Interviewer: How does a nanobody grip a site where greasy side chains lie among charged groups and exposed backbone? The target is the YcgL domain-containing protein OPDIPICF_02519, from a BD1-7 clade bacterium.

Target sequence: MKKDMNSKLLCSVYRSASREGMYLYVKTSDELSKVPDALISLLGQPELVMKFLVVPEKSVARVTGQAVMDAIEEKGFYLQMPLVEDDDMADIAQKNSKLNKLA

Starting nanobody: QVKLQQSGGGLVQPGGSLRLSCAASESISAIDVLGWYRQAPGNQRELVATILDETLKYYADSVKGRFTISRDNAKNTVYLQMNNLEPGDTAVYYCNLLRFGLGEPNQEYWGQGTQVTVSS

Backbone model:
């Protein structure tokens, strides 16, 4: 992607109605038009919760503004997923149970 | 590159059942979004079902109560159980994986397609 030192991106942030911690970032002028149907379906009725200007050097949630802008320019959206620490522990426990069954 | 290998389609009579499988060549993450689409000749591809986990699933209205999506992360596989099939379910079915990671691009992968034909 091309760099633009004066680039700013007006983003709209939608909250998932279905799962806390899921937020969808899009270019405001696009609204949801570039978001895959599979993802929209899981968000339920996404609720617009804010608009703001993203700049490359400012952090957005857990990533840089540049990362958000790059994702939006390339794919049309950026999805912030919930933290998955509990899911990681569940996956480890499941793997251990599977090994016991196969043995 | 994740490869998605589908199986389980075929010819079935109305009222019958089929189970579609889609196996990923790599481990699927707990935050990958998996889904099934279908496309009948002359129609647009339509979303059938999506899953993140057992508490977050979506079904198209046309298949609610008849189809069930599930995933088995230990086997890197997503399933579509199709019951009480109707002629209108005839289509090529595609599995889909949306991967969200630390990498900047969101990644989308498609299976090769599986024909389901419901005919008397």
């Amino acid at each position: 992607m091309k760099k633009d030192m004066n680039s700013k991106l007006l983003c709209s942030v939608y909250r998932s109605a279905s799962r806390e911690g899921m937020y969808l970032y899009v270019k405001t002028s696009d609204e949801l038009s570039k978001v895959p149907d599979a993802l929209i379906s899981l968000l339920g009725q996404p609720e617009l919760v804010m608009k703001f200007l993203v700049v490359p050097e400012k952090s957005v949630a857990r990533v840089t503004g540049q990362a958000v802008m790059d994702a939006i320019e390339e794919k049309g959206f950026y999805l912030q997923m919930p933290l998955v620490e509990d899911d990681d522990m569940a996956d480890i426990a499941q793997k251990n149970s599977k090994l016991n069954k196969l043995a | 590159q994740v490869k998605l290998q589908q199986s389980g389609g075929g010819l079935v009579q109305p009222g019958g059942s089929l189970r579609l499988s889609c196996a990923a060549s790599e481990s699927i993450s707990a935050i990958d979004v998996l889904g099934w689409y279908r496309q009948a000749p002359g129609n647009q591809r339509e979303l059938v079902a999506t899953i993140l986990d057992e508490t977050l699933k979506y079904y198209a209205d046309s298949v609610k109560g008849r189809f069930t999506i599930s995933r088995d992360n230990a086997k890197n596989t997503v399933y579509l159980q199709m019951n009480n099939l109707e002629p209108g379910d005839t289509a090529v079915y595609y599995c889909n994986l949306l991967r969200f990671g630390l990498g900047e691009p969101n990644q989308e992968y498609w299976g090769q397609g599986t024909q389901v034909t419901v005919s008397s």

Designer: It has to cover the greasy parts while giving polar groups partners. Every structure and outcome here is computed, with nothing measured at the bench. Numbering is sequential along each chain, not an antibody scheme.

Initially, binder V33, T50 and L56 meet the target's helical L42, while binder I31, L52 and F100 meet target M81. Binder D53 forms a salt bridge with target R19, and framework Y37 hydrogen-bonds to the backbone of target A38.

Interviewer: Would F100->L, in CDR3, hurt binding?

Designer: No, it's predicted to help. Phenylalanine touches target L39, F77, L79 and M81, whereas leucine keeps only F77. The pose shifts, and binder N106 loses its hydrogen bond to the F77 backbone. Those losses don't explain the gain, though a smaller side chain may let the loop settle better. This becomes the reference.

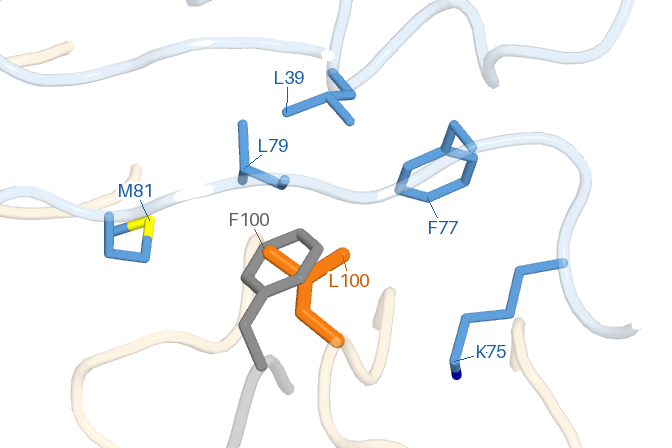
F100->L near target L39, K75, F77, L79 and M81, with the old side chain gray, the new one orange and target residues blue. Dashes in these pictures mark polar contacts in a single prediction; a bond that most other predictions lack is treated as absent in the text.

Interviewer: Does E108->L, also in CDR3, impair binding?

Designer: No, predicted binding is about the same. Glutamate only grazes target P36, and leucine finds no lasting partner. Binder Y37 gains a hydrogen bond to target D37, without evident benefit. The reference stays.

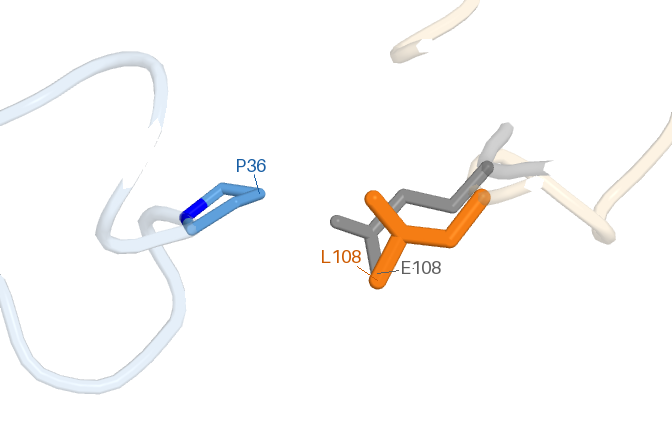
E108->L beside target P36.

Interviewer: How does binding shift, if at all, with L98->S?

Designer: Sharply downward, in the prediction. This CDR3 leucine rests against target P36, and with serine the model cannot place the binder reliably. A small hydroxyl group is probably a poor cover for proline's nonpolar ring. We keep leucine.

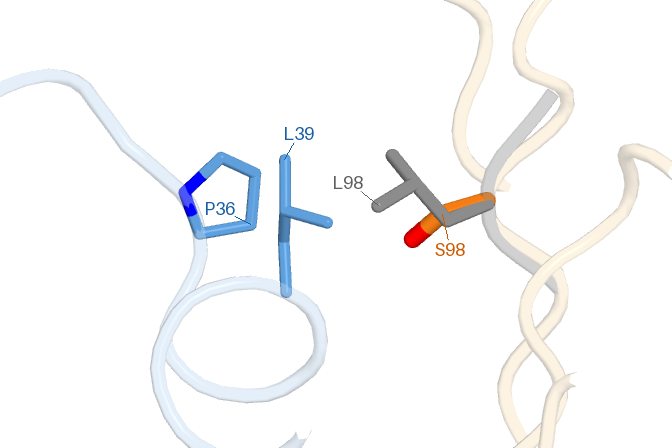
L98->S laid onto the reference pose, near target P36 and L39.

Interviewer: Does I51->L + R99->E + G101->Y favour binding or disfavour it?

Designer: It's predicted to disfavour it strongly, leaving no dependable pose. In the reference, CDR2's I51 brushes target L42, while CDR3's R99 and G101 make backbone hydrogen bonds to target K75. Reversing a charge or replacing a flexible glycine could disturb that loop, but I can't single out a mutation. None is kept.

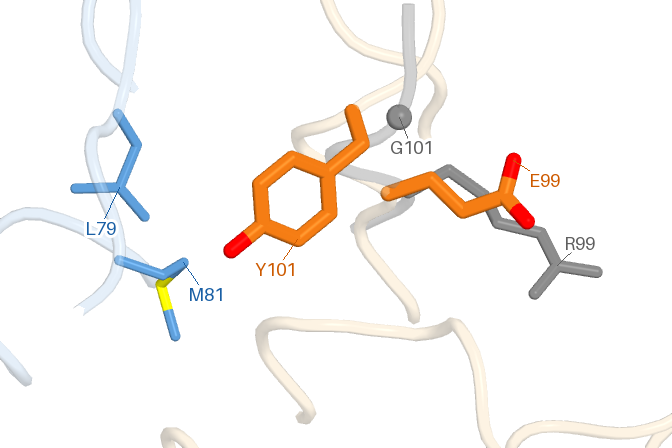
G101->Y and R99->E laid onto the reference pose, near target L79 and M81.

Interviewer: Is G103->A a gain, a loss or neutral?

Designer: Neutral, as modelled. The CDR3 glycine hardly reaches target E74, and alanine has no consistent contact. The pose shifts, but the added methyl brings no apparent advantage, so the reference stands.

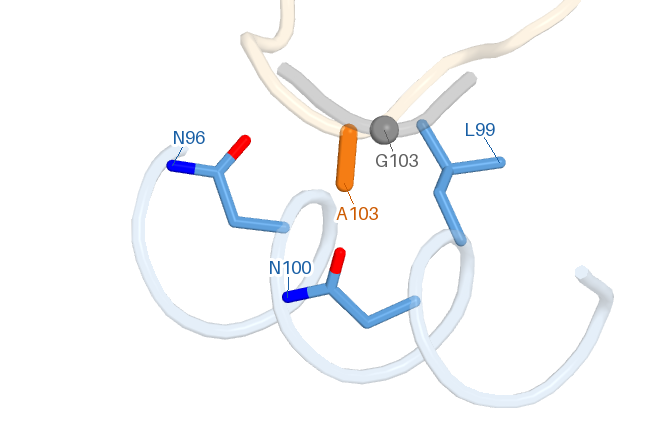
G103->A with the old binder laid onto the new pose, near target N96, L99 and N100.

Interviewer: Would L56->F hurt how the binder sticks?

Designer: Yes, it's predicted to hurt. This CDR2 leucine lies against target R19 and L42, and with phenylalanine the placement becomes uncertain. Both are hydrophobic, so the ring's bulk or flat shape may be the problem. Leucine stays.

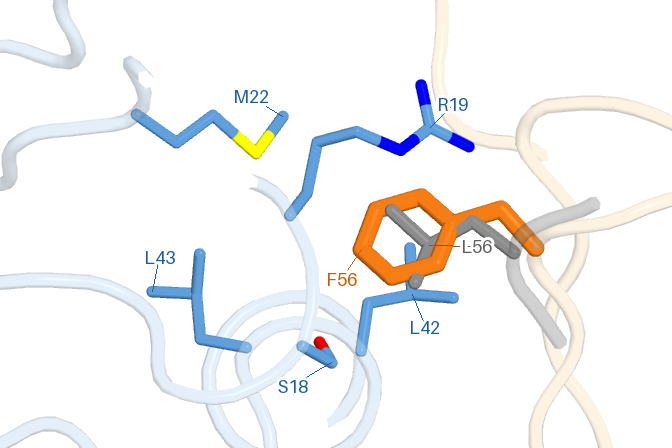
L56->F among target S18, R19, M22, L42 and L43.

Interviewer: Does L52->N impair binding?

Designer: Yes, predicted binding is severely impaired. L52, in CDR2, contacts target M81, and the asparagine variant has no convincing pose. The two side chains are similar in size, which suggests that a polar amide suits methionine's greasy surface badly. We discard it.

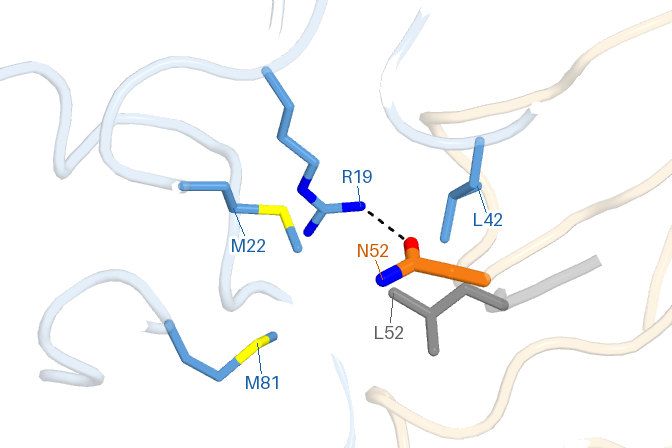
L52->N near target R19, M22, L42 and M81.

Interviewer: Which way does binding move with K57->R + Y58->L + L102->I?

Designer: Far downward, by the prediction. In the reference, CDR2's K57 skims target L42 and Y58 leans on target S41, while CDR3's L102 meets target A71. The variant can't be positioned with confidence. Two swaps look conservative, and the other removes an aromatic ring and its hydroxyl, but this variant can't separate their effects. The reference holds.

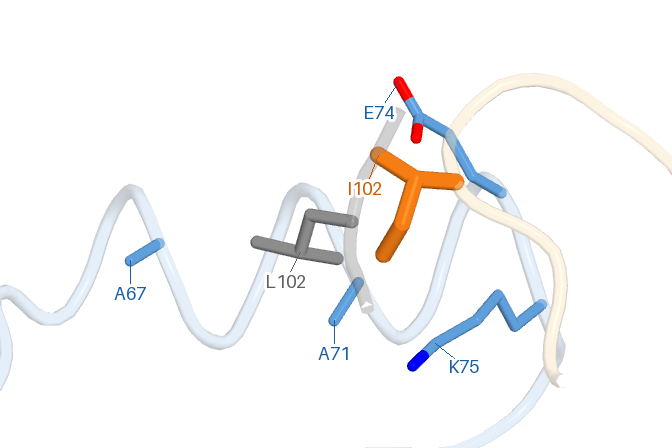
L102->I near target A67, A71, E74 and K75.

Interviewer: Is L100->W favourable or unfavourable?

Designer: Unfavourable, in the model. Leucine touches target F77, whereas tryptophan lies against L79, Q80 and M81, and binder N106 picks up F77. Both aromatics tried here reach further than leucine yet fare worse, so I infer that a compact side chain fits this loop better. L100 stays.

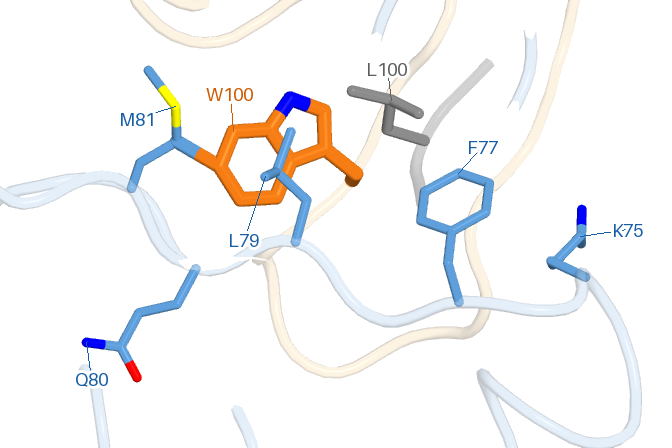
L100->W near target K75, F77, L79, Q80 and M81.

Interviewer: How would you label R99->P + N106->R + Q107->I, all in CDR3?

Designer: A predicted gain. Proline retains position 99's backbone hydrogen bond to target K75. Position 106, previously without a stable contact, now makes a backbone hydrogen bond to K75 too. Isoleucine at 107 keeps glutamine's contact with K75 but gives up target F77. Proline may stiffen the loop, and isoleucine may suit lysine's hydrocarbon stem, but the credit belongs to the set. This is the new reference.

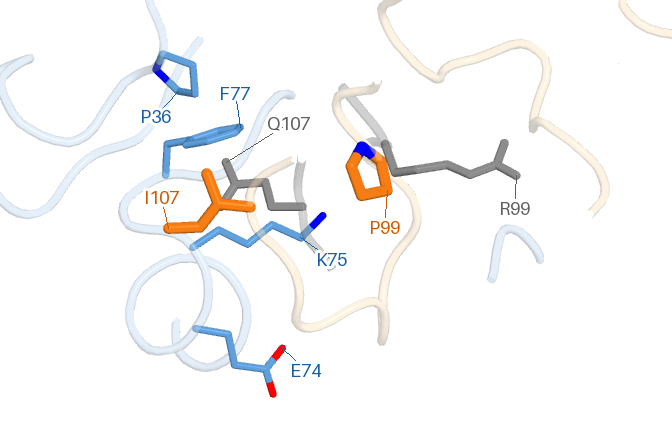
Q107->I and R99->P near target P36, E74, K75 and F77.

Interviewer: Would Y58->L alone hurt?

Designer: Yes, it's predicted to hurt badly. Tyrosine lies against target S41, and leucine leaves the pose unresolved. A shorter, wholly nonpolar side chain may be ill suited to this polar spot. It could also account for the earlier loss with K57->R + Y58->L + L102->I, though that doesn't clear the other two. We don't adopt it.

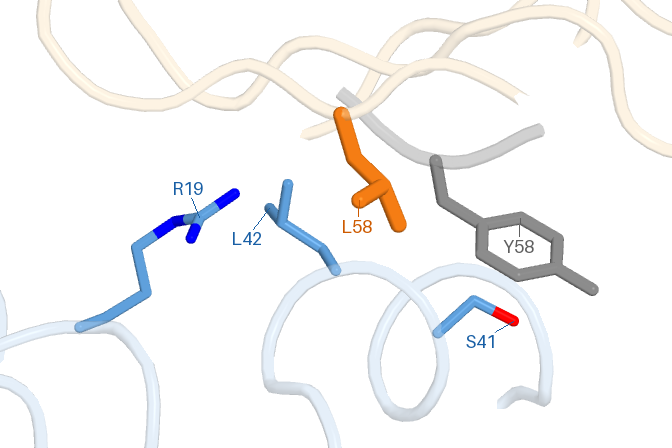
Y58->L near target R19, S41 and L42.

Interviewer: Does Y58->K impair binding?

Designer: No, it improves predicted binding. Lysine keeps the contact with target S41, adds L42 and hydrogen-bonds to S18, although binder T50 loses its hydrogen bond to S41. Taking tyrosine, leucine and lysine together, the position seems to want length and a polar tip, with lysine's flexible chain reaching a further partner. This variant becomes the reference.

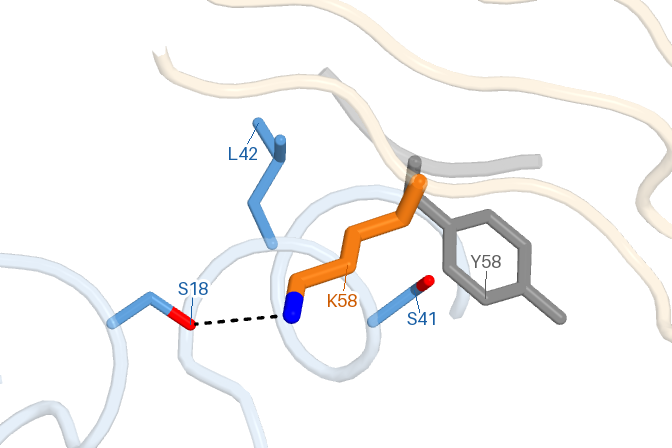
Y58->K near target S18, S41 and L42.

Interviewer: How does binding respond to V33->L, in CDR1?

Designer: It's expected to fall steeply. Valine touches target L42, while leucine meets A38 and L39 instead. Elsewhere, binder L56 gains target M22, L100 gains L39, and G101 gains a backbone hydrogen bond to K75. But binder Y37 loses its bond to the A38 backbone, and L47 and T50 lose A38 too. The extra bulk probably pries the binder away from that helix. Valine stays.

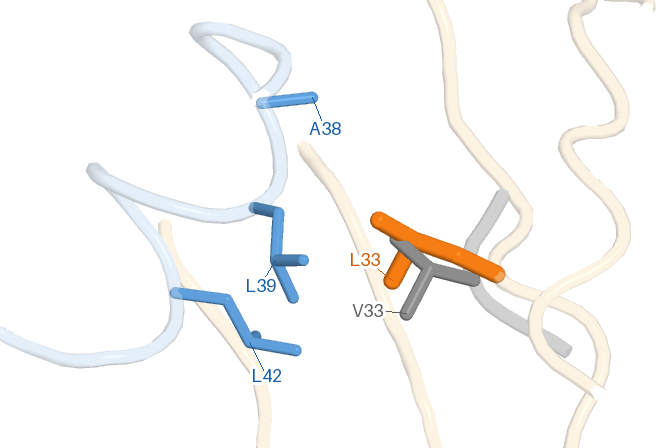
V33->L near target A38, L39 and L42.

Interviewer: Does T55->G + K58->Y + E104->S favour binding or disfavour it?

Designer: The prediction disfavours it heavily. In CDR2, glycine gives up threonine's hydrogen bond to target R19, and tyrosine keeps S41 but loses S18 and L42. In CDR3, serine still hydrogen-bonds to target K75, as E104 does through a backbone bond.

Binder L56 gains target M22, and R106 settles against E74 and K75. However, binder Y37 and L47 lose their hold on target A38, and L102 leaves V63. Undoing the helpful lysine plausibly contributes, but the damage can't be apportioned. The reference is unchanged.

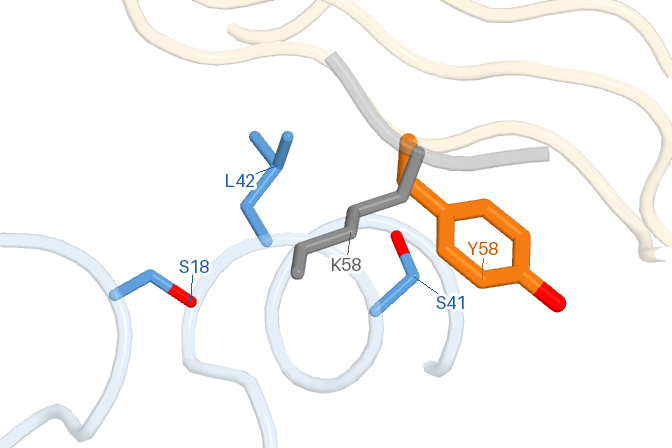
K58->Y near target S18, S41 and L42.

Interviewer: Gain, loss or neutral for P99->Q?

Designer: A predicted loss. The backbone hydrogen bond to target K75 gives way to a glancing contact. Proline may help hold the loop in a bonding shape, though arginine makes that bond in an earlier reference, so the ring isn't essential to it. We keep proline.

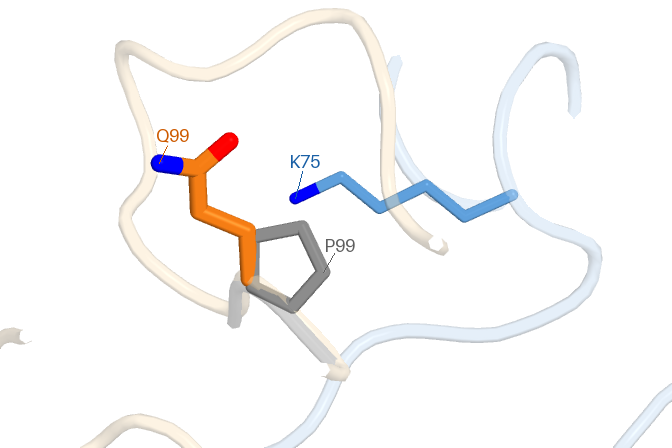
P99->Q beside target K75.

Interviewer: Would V33->M + L98->Y + P99->I hurt?

Designer: Yes, greatly, according to the model. Methionine keeps target L42 and adds A38 and L39. Tyrosine keeps P36 but trades L39 for F77, and isoleucine preserves the backbone bond to K75. Binder Y37 again loses its bond to the target's A38 backbone. That echoes V33->L and suggests crowding at position 33, though the other mutations may contribute. None is carried forward.

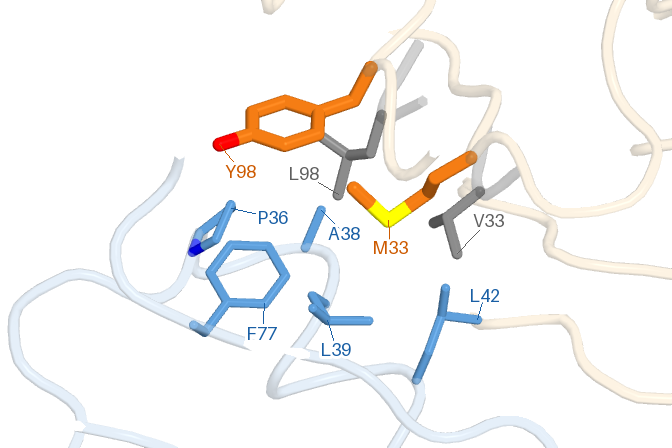
V33->M and L98->Y near target P36, A38, L39, L42 and F77.

Interviewer: Which design comes out best overall?

Designer: The one carrying Y58->K + R99->P + F100->L + N106->R + Q107->I. Its predicted binding is far better than the start's, with moderate confidence in the modelled interface.

Final sequence: QVKLQQSGGGLVQPGGSLRLSCAASESISAIDVLGWYRQAPGNQRELVATILDETLKKYADSVKGRFTISRDNAKNTVYLQMNNLEPGDTAVYYCNLLPLGLGEPRIEYWGQGTQVTVSS

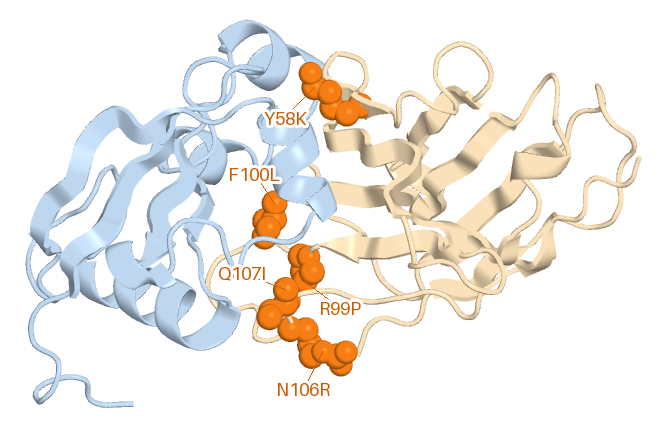
The final complex, with the target pale blue, the binder pale orange and side chains that differ from the start as orange spheres.

Interviewer: What does this target want from a binder?

Designer: The predictions favour moderately sized hydrophobic side chains: binder L52 on target M81, L56 on R19 and L42, L98 on P36 and L39, and L100 on F77. A small valine at 33 appears to leave room for binder Y37, L47 and T50 to meet target A38.

On the polar side, the favoured design pairs binder D53 and T55 with target R19, and a long, polar-tipped K58 with S18. Its CDR3 holds target K75 through backbone hydrogen bonds at P99 and E104, with I107 alongside.

The predictions argue against extra bulk at 33, 56 or 100, small polar residues at 52 or 98, leucine at 58 and glutamine at 99. Be wary, too, of new contacts that come at the expense of those with target A38.